# Nanobody replacements against the ribonuclease VapC

The target is the ribonuclease VapC from Actinomycetes.

Target sequence: MIALDASVLIAVLRSADPHHDAALGVFERDDEFVAHTLTLAEVLTGAVRTGQDQELVDLFTRLGIQELGRLENEALRLARLRAETPLKLPDCCVLLAAESQLAALATFDARLAATAAGRGVSVIGG

Starting nanobody, numbered sequentially rather than by an antibody scheme: DVQLVESGGGLVHPGGSLRLSCAASGRTLRLYALGWFRQAPGKDREFVAAIWWTSGSTYYADSVQGRFTISRDNDKNSVYLQMNSLKPEDTAVYYCAAIEFGKDLRDPDDYLYWGRGTQVTVSS

Backbone model:
């Protein structure tokens, strides 16, 4: 199982992104994908503005991306990650998704990658 | 990258029908929408129709609405343009093209990949 950061989702959608080929490689793995609700909402915001939100939702389904819904004690768990790491809350959501699902974490953000690795999470990208 | 190959062009009388095919391939094909554009001599490329691969949502230029139908075959990675009630003004080279999510489907400058085109001639 692979927890997805917004940087991976954005990169796969744009052929001009410097990480595009690496992002394609993440989705070519024989694995399951999960993303936190806020991570998906972050990526979907642009699609809503252009009227293409349903097309992007359908694409996420075809890619096998499952939305990770509300977790038990989520607010406290996020607060602990925010207090104990240098991460901002959007990145804490990604790390929580990876830790709660015992998943690898896919990201192109160096701070998130380093923080996740330091907590014993396997990192893809980096 | 995406590769696109058009076929099915030809000569047809006014009021006739023709079906264009676009065979598509590539690592990233399912991430795109496919569109048809046409270009008459001395004119700019003109939007004809587009279809989202994932949702199957379709879009048409006003000049072809009700006469042309775009469709897709997911198993064959192919898009089709059924052209009915053809007019002399439909005479053009027809191009299949691919566009990324979040771009303007009607703007040829937003399309990243293009086929070589197929000639359609509507003449008496």
């Amino acid at each position: 199982m692979i927890a997805l950061d917004a940087s991976v989702l954005i990169a796969v959608l744009r052929s001009a992104d410097p990480h595009h080929d690496a992002a394609l490689g993440v989705f070519e793995r024989d694995d399951e994908f999960v993303a936190h609700t806020l991570t998906l909402a972050e990526v979907l915001t642009g699609a809503v503005r252009t009227g293409q939100d349903q097309e992007l939702v359908d694409l996420f389904t075809r890619l096998g991306i499952q939305e990770l819904g509300r977790l038990e004690n989520e607010a406290l768990r996020l607060a602990r990650l925010r207090a104990e790491t240098p991460l901002k809350l959007p990145d804490c959501c990604v790390l929580l998704a990876a830790e709660s699902q015992l998943a690898a974490l896919a990201t192109f953000d160096a701070r998130l990658a380093a923080t996740a690795a330091g907590r014993g999470v396997s990192v893809i990208g980096g | 990258d995406v590769q696109l190959v058009e076929s099915g062009g030809g000569l047809v009388h006014p009021g006739g029908s023709l079906r264009l095919s676009c065979a598509a391939s590539g690592r990233t094909l399912r991430l795109y929408a496919l569109g048809w554009f046409r270009q008459a001599p001395g004119k700019d490329r003109e939007f004809v129709a587009a279809i989202w691969w994932t949702s199957g949502s379709t879009y048409y230029a006003d000049s072809v609405q009700g006469r042309f139908t775009i469709s897709r075959d997911n198993d064959k990675n192919s898009v089709y343009l059924q052209m009915n009630s053809l007019k002399p003004e439909d005479t053009a080279v027809y191009y299949c093209a691919a566009i990324e999510f979040g771009k303007d489907l009607r703007d040829p400058d937003d399309y990243l990949y293009w086929g070589r085109g197929t000639q359609v001639t509507v003449s008496s």

Every structure and outcome here comes from computed predictions, and none from a binding measurement.

## Step 1: Leu31Tyr

Leu31, in the binder's CDR1, rested against the target's Leu59. Replacing it with tyrosine was expected to help a great deal, and the variant became the running best.

Tyr31 kept that contact and also reached the target's Val12, Leu24 and Leu63. The larger ring probably covered a hydrophobic patch that leucine could only partly reach. Nearby, the binder's Arg30 settled against target Leu59 and Leu63, while its Arg27 gave up target Leu24 and Glu28 for a hydrogen bond to His20.

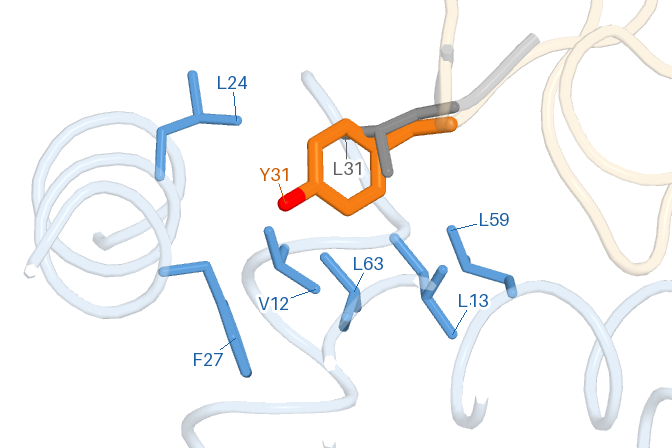
Leu31Tyr near target Val12, Leu24, Leu59 and Leu63, with the old side chain in gray, the new one in orange and target residues in blue. The close-ups each come from a single predicted structure, whose polar contacts are dashed; the text counts only contacts that most of the models share.

## Step 2: Glu100Ser

In CDR3, Glu100 formed a salt bridge with the target's Arg14 and hydrogen-bonded to Ser15, including its backbone. Serine here was expected to hurt badly.

Ser100 only grazed target residues Leu13 to Ser15. It was probably too short to maintain the polar contacts with this loop, and new contacts from the binder's Tyr32 did not make up the loss.

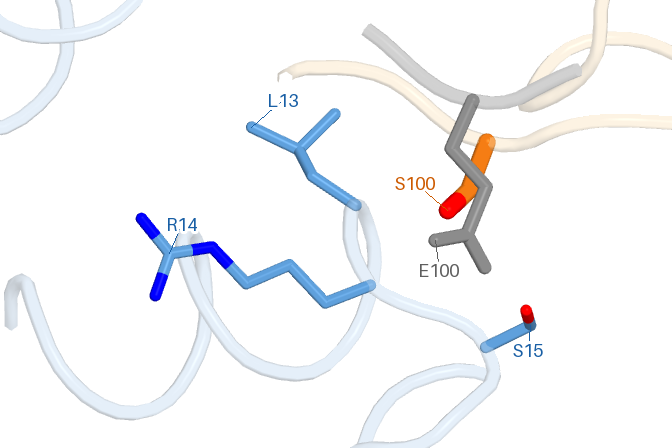
Glu100Ser beside target Leu13, Arg14 and Ser15.

## Step 3: Arg30Tyr/Ser55Asn/Gly102Phe

The binder's Arg30 lay against target Leu59 and Leu63, its Ser55 against Glu55 and Asp58, and its Gly102 made a backbone hydrogen bond to Gln52. Together the replacements were expected to help, and all three were carried forward.

Phe102 preserved the backbone bond and added packing against target Leu13, Gly46, Ala47 and Leu56. Glycine and alanine leave room on a helix surface, which may suit a ring. Asn55 gained a hydrogen bond to target Asp58, and Tyr30 lay against target Arg62. The added nonpolar contact is a plausible explanation, but no replacement was tested alone.

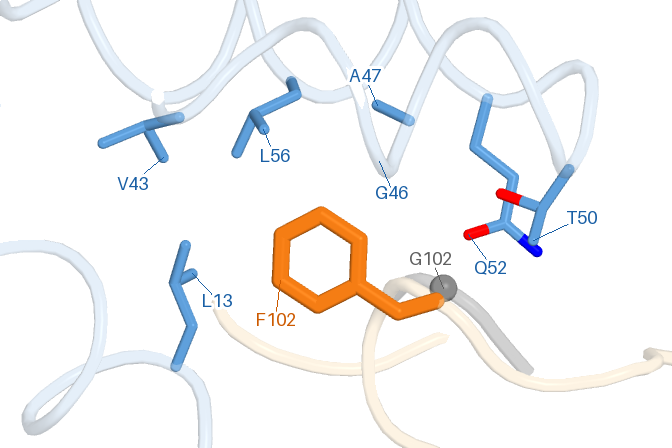
Gly102Phe among target Leu13, Gly46, Ala47, Gln52 and Leu56.

## Step 4: Glu100Gln

The binder's Glu100 now packed against target Arg14 and Ser15 and still hydrogen-bonded to Ser15. Glutamine was expected to make little difference, so the running best kept glutamate.

Gln100 retained those contacts and added a hydrogen bond to the backbone of target Leu13, although the binder's Lys103 came close to the similarly charged target Arg14. Taken with the serine result, this suggests that reach and hydrogen bonding mattered more at position 100 than negative charge.

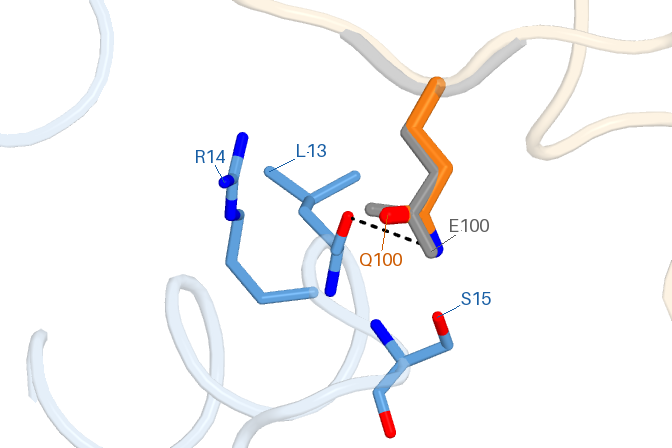
Glu100Gln next to target Leu13, Arg14 and Ser15.

## Step 5: Ser57Ile/Phe101Val

Ser57 in CDR2 hydrogen-bonded to the target's Glu55, while Phe101 in CDR3 nestled among target Leu13, Gln52, Glu55, Leu56 and Leu59. The pair was expected to hurt severely.

No reliable binding pose emerged. Isoleucine has no hydroxyl to offer the glutamate, and valine fills much less space than phenylalanine, so either replacement could have been responsible.

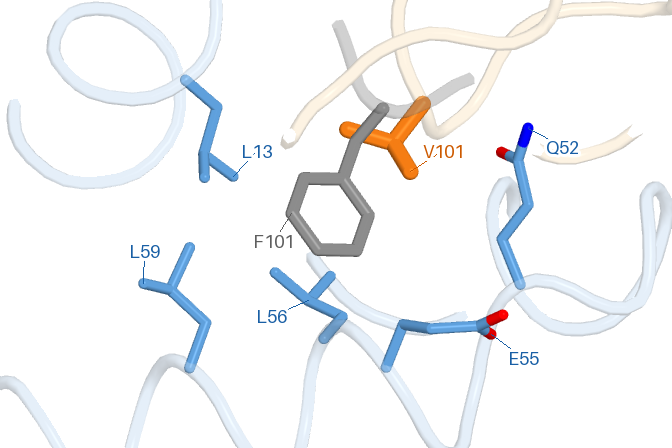
Phe101Val with target Leu13, Gln52, Glu55, Leu56 and Leu59.

## Step 6: Tyr59Phe

The binder's Tyr59, in CDR2, also hydrogen-bonded to target Glu55. Removing its hydroxyl was expected neither to help nor to hurt appreciably, and tyrosine stayed.

Phe59 hardly touched the glutamate. The bond seemed dispensable, perhaps because the binder's Ser57 still supplied another.

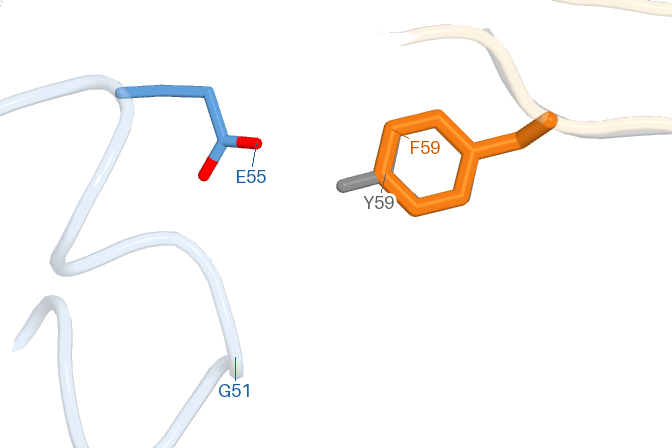
Tyr59Phe near target Gly51 and Glu55.

## Step 7: Arg27Ser/Asn55Asp/Leu112Asn

The binder's Arg27 in CDR1 now formed salt bridges with target Asp21 and Glu28 and leaned on Leu24. Its Asn55 packed against target Glu55 and hydrogen-bonded to Asp58, while its Leu112 in CDR3 just brushed target Ser15. This combination was expected to hurt heavily.

The complex could not be modelled with confidence. Removing a positive charge and adding a negative one, both opposite acidic target residues, may have been the trouble, though the individual effects cannot be separated.

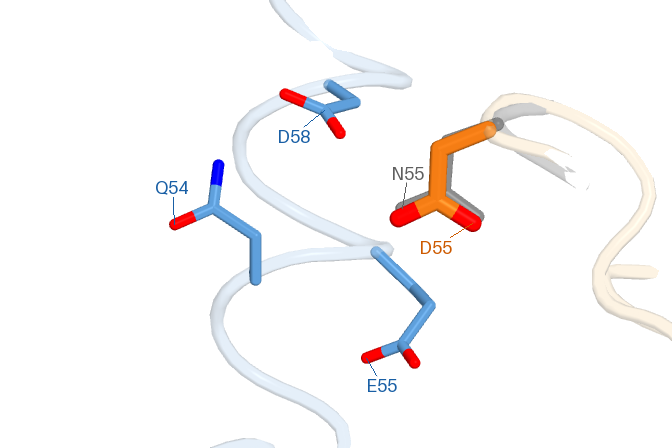
Asn55Asp, laid onto the earlier design's pose, beside target Gln54, Glu55 and Asp58.

## Step 8: Phe101Ser

This step changed only the binder's Phe101, which sat against target Leu13, Gln52, Glu55, Leu56 and Leu59. Serine was expected to hurt a great deal.

Again there was no trustworthy pose. A small polar side chain would presumably leave the target's leucines uncovered. The result also showed that losing this ring could be enough to explain step 5.

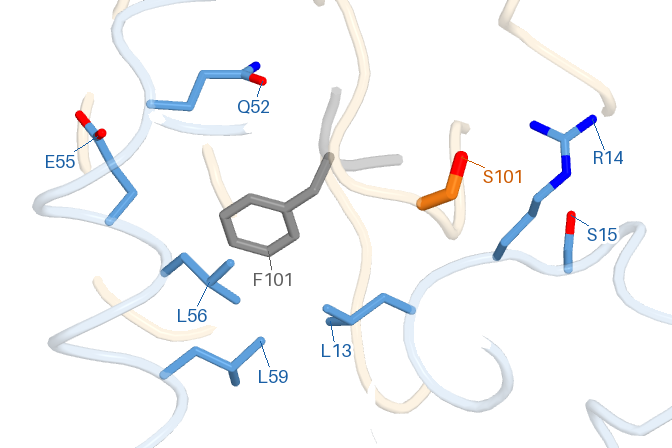
Phe101Ser with target Leu13, Gln52, Glu55, Leu56 and Leu59 around it.

## Step 9: Phe101Leu

Leucine was tried next in place of the binder's Phe101, facing the same target leucines, Gln52 and Glu55. It was expected to hurt, though less than serine.

Leu101 held on to target Gln52 and Leu56 but lost Leu13, Glu55 and Leu59. Hydrophobicity alone was apparently insufficient, and the breadth of the ring was probably needed to span the site.

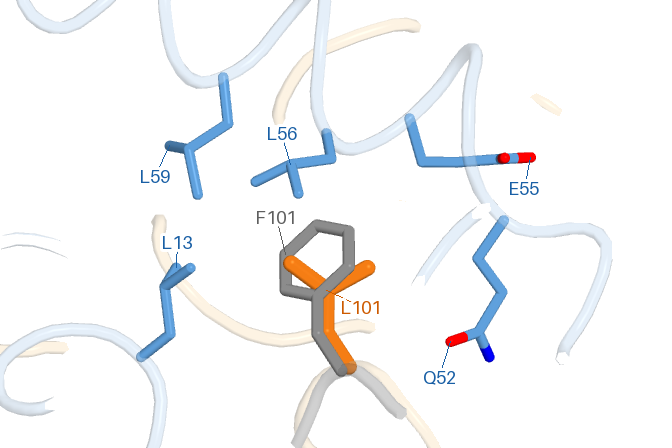
Leu101 replacing Phe101 amid target Leu13, Gln52, Glu55, Leu56 and Leu59.

## Step 10: Leu105Ile

Leu105 in CDR3 made only glancing contact with the target's Gln52. With isoleucine, binding was expected to stay about the same, and the replacement was not kept.

Ile105 had no consistent contact with the target. A conservative swap at the rim probably had little to gain or lose.

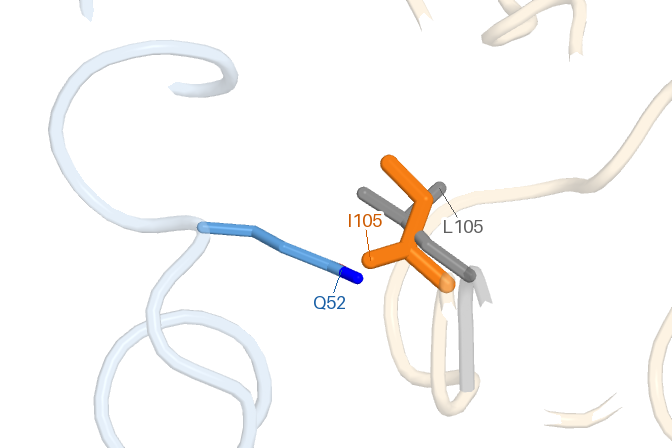
Leu105Ile near target Gln52.

## Step 11: Thr28Met/Tyr30Asp/Thr54Lys

In CDR1, Thr28 skimmed the target's Leu24 and Tyr30 lay against its Arg62. Thr54 in CDR2 touched target Leu59. Changing all three was expected to hurt.

Met28 remained marginal, and Lys54 packed against target Leu59 and Arg62. Asp30 formed no salt bridge with that arginine and scarcely reached Leu59. Lost packing at position 30, or a lysine placed beside an arginine, could account for the decline.

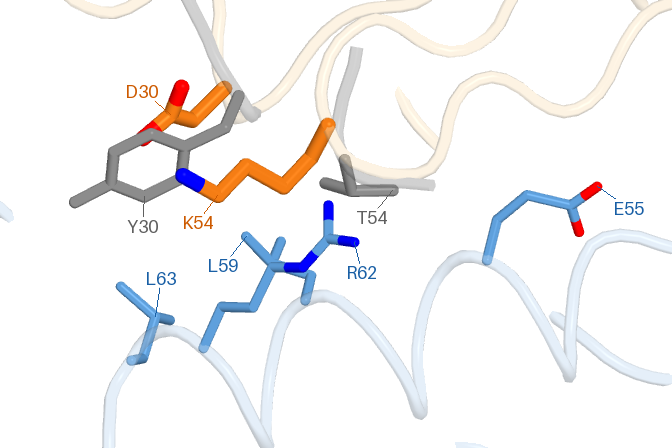
Thr54Lys and Tyr30Asp near target Glu55, Leu59, Arg62 and Leu63.

## Step 12: Thr54Arg/Ser57Glu/Tyr59Ala

All three positions lie in CDR2, where Thr54 touched target Leu59, and Ser57 and Tyr59 both hydrogen-bonded to target Glu55. The set was expected to hurt substantially.

Arg54 gained a salt bridge with target Glu55, but Glu57 and Ala59 made no lasting contact. CDR1 contacts shifted too, with the binder's Tyr31 losing target Val12 and Leu24. The new salt bridge probably could not offset the lost hydrogen bonds and disturbed packing, and Glu57 may have been repelled by the target's glutamate.

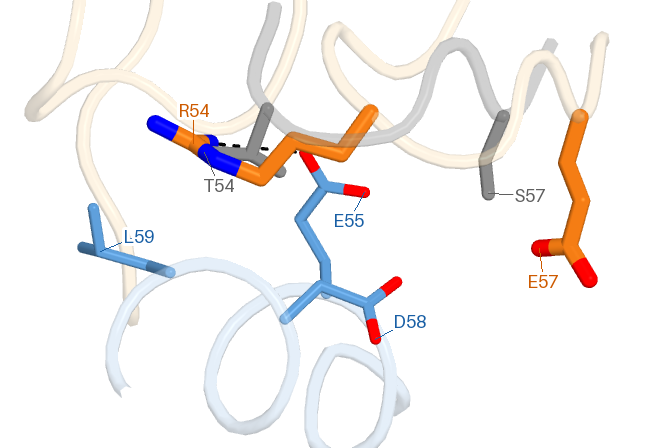
Thr54Arg and Ser57Glu facing target Glu55, Asp58 and Leu59.

## Step 13: Arg27Trp/Phe102Met

The binder's Arg27 paired with target Asp21 and Glu28 and touched Leu24. Its Phe102 covered target Leu13, Gly46, Ala47 and Leu56, with a backbone bond to Gln52. The replacements were expected to have little net effect, and neither was adopted.

Trp27 packed against target Leu24 and Glu28 without salt bridges. Met102 kept Gly46, Ala47 and the backbone bond but lost the leucines. The binder's Phe101 also shed some packing, while it and Glu100 gained polar contacts with target Arg14. Gains and losses may have balanced, and neither original side chain appeared indispensable.

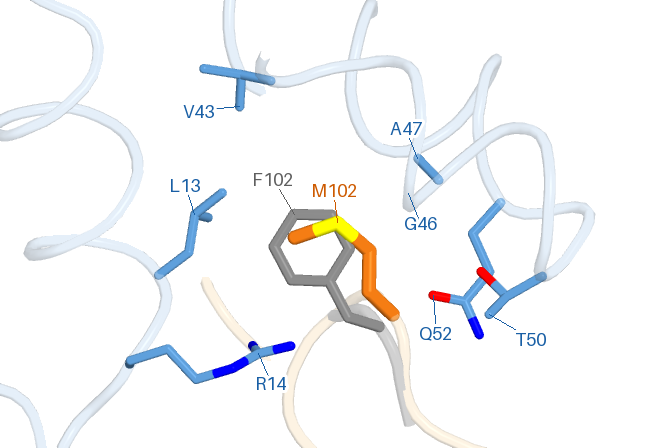
Phe102Met near target Leu13, Gly46, Ala47 and Gln52.

## Step 14: Tyr30Ile/Thr54Gln

The binder's Tyr30 rested on target Arg62, and its Thr54 on target Leu59. This pair was expected to help, and it became the new running best.

Ile30 packed against target Leu59, while the binder's Gln54 reached both Leu59 and Arg62. Isoleucine suits a leucine surface, and glutamine can lie alongside arginine without charge repulsion, although either replacement might have supplied the gain. It came despite the binder's Arg27 losing target Leu24 and the salt bridge to Glu28.

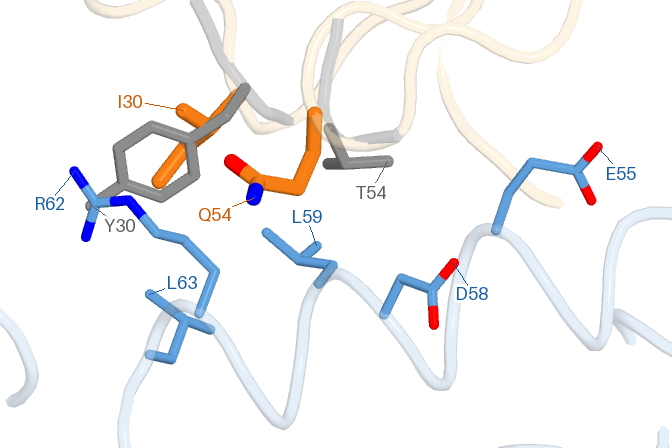
Thr54Gln and Tyr30Ile around target Leu59, Arg62 and Leu63.

## Step 15: Trp52Arg/Lys103Asp

Trp52 in CDR2 lay against the target's Gln52 and Glu55, and Lys103 in CDR3 bonded to that same glutamine through a backbone hydrogen bond. Replacing both was expected to hurt sharply.

The prediction gave no dependable pose. Arginine might have paired with target Glu55, but it lacks tryptophan's broad packing face. The charge reversal at position 103 could also have unsettled CDR3, so the cause remained open.

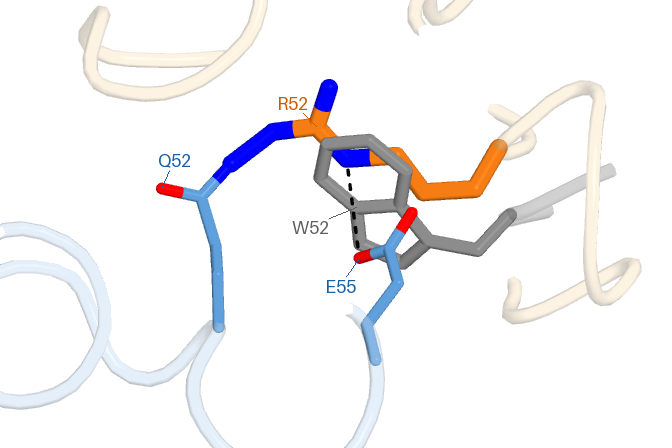
Trp52Arg opposite target Gln52 and Glu55.

## Step 16: Ile30Val/Phe101Met

The binder's Ile30 touched target Leu59, and its Phe101 still spanned target Leu13, Gln52, Glu55, Leu56 and Leu59. These replacements were expected to hurt considerably.

Val30 kept Leu59 and added target Arg62, whereas Met101 retained only Glu55 and Leu56. The binder's Ser57 also lost its hold on target Glu55. Given the single replacements at position 101, the missing ring was the likelier cause, though valine may have contributed.

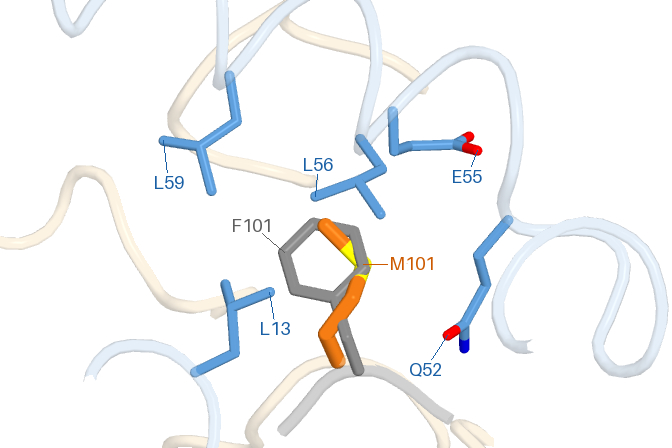
Phe101Met against target Leu13, Gln52, Glu55, Leu56 and Leu59.

## Step 17: Tyr31Ile/Tyr32Arg

In CDR1, Tyr31 covered target Val12, Leu24, Leu59 and Leu63, while Tyr32 lightly touched target Ser15. The double replacement was expected to hurt greatly.

No convincing complex was obtained. Isoleucine, like the original leucine, probably could not cover the patch as tyrosine did, but the added charge of Arg32 may also have mattered.

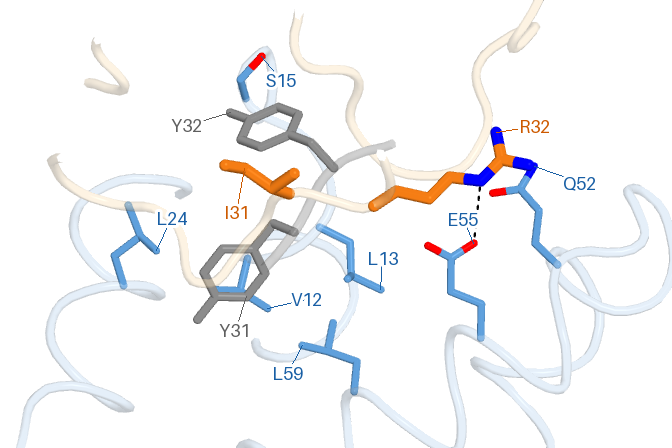
Tyr31Ile and Tyr32Arg with target Val12, Ser15, Leu24 and Leu59.

## Step 18: Asn55Asp/Phe102Arg/Tyr113His

The binder's Asn55 contacted target Glu55 and Asp58, and its Phe102 packed against target Leu13, Gly46, Ala47 and Leu56. Tyr113 in CDR3 sat at the fringe, near target Ser15. Together these changes were expected to hurt badly.

The pose was again too uncertain to read contacts from. Arg102 would put a charge on a nonpolar surface, and Asp55 would face the target's acids, as in step 7. Both are plausible causes, but neither was isolated.

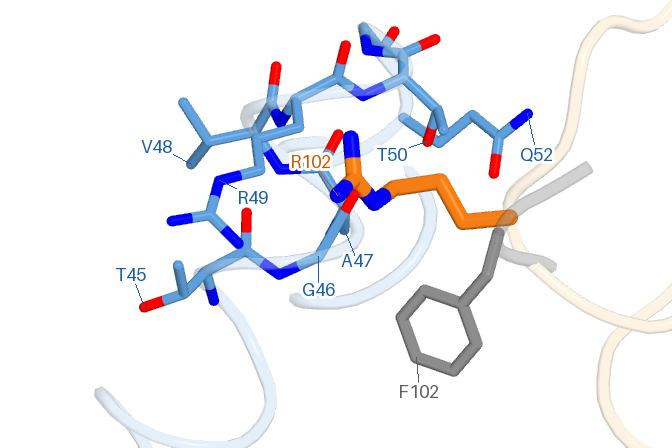
Phe102Arg, laid onto the earlier design's pose, near target Gly46, Ala47, Thr50 and Gln52.

## The resulting design

The best design overall came from step 14 and differed from the start by Arg30Ile/Leu31Tyr/Thr54Gln/Ser55Asn/Gly102Phe. Its interface was modelled with confidence, and it was expected to bind far better than the starting nanobody.

Final sequence: DVQLVESGGGLVHPGGSLRLSCAASGRTLIYYALGWFRQAPGKDREFVAAIWWQNGSTYYADSVQGRFTISRDNDKNSVYLQMNSLKPEDTAVYYCAAIEFFKDLRDPDDYLYWGRGTQVTVSS

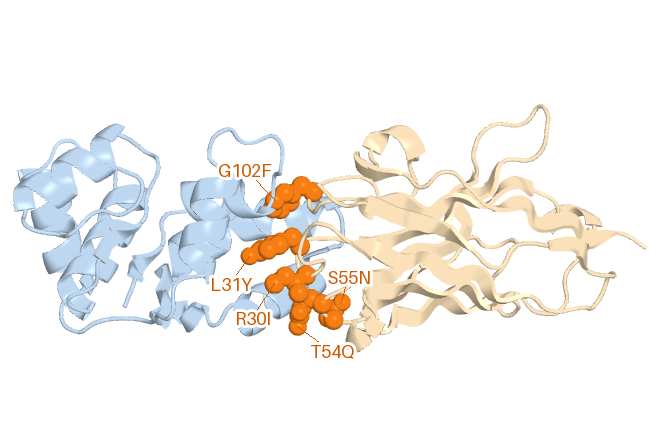
The whole final complex, with the target in pale blue, the binder in pale orange and the side chains that differ from the start as orange spheres.

## What this target wants from a binder

The predictions favored aromatic rings on the target's hydrophobic helical surface. The clearest cases were the binder's Tyr31, over target Val12, Leu24, Leu59 and Leu63, and its Phe101, over Leu13, Leu56 and Leu59. Binder position 102 accommodated phenylalanine or methionine against target Gly46 and Ala47.

Around this core, they favored a long hydrogen-bonding side chain, glutamate or glutamine, at binder position 100 for the target's Arg14 and Ser15 loop. The binder's Ile30 and Gln54 were favored as a pair near target Leu59 and Arg62. Its Trp52, Asn55 and Ser57 lined the stretch from target Gln52 to Asp58 and seem worth keeping, although they were only changed in combinations. There was more freedom at binder positions 27 and 105 and in the hydroxyl of Tyr59.

Above all, the predictions argued against giving up the ring at binder position 101 or shortening position 100 to serine. Less certainly, they disfavored an aliphatic residue at 31, arginine at 102, and acidic side chains at 55 or 57, facing the target's Glu55 and Asp58.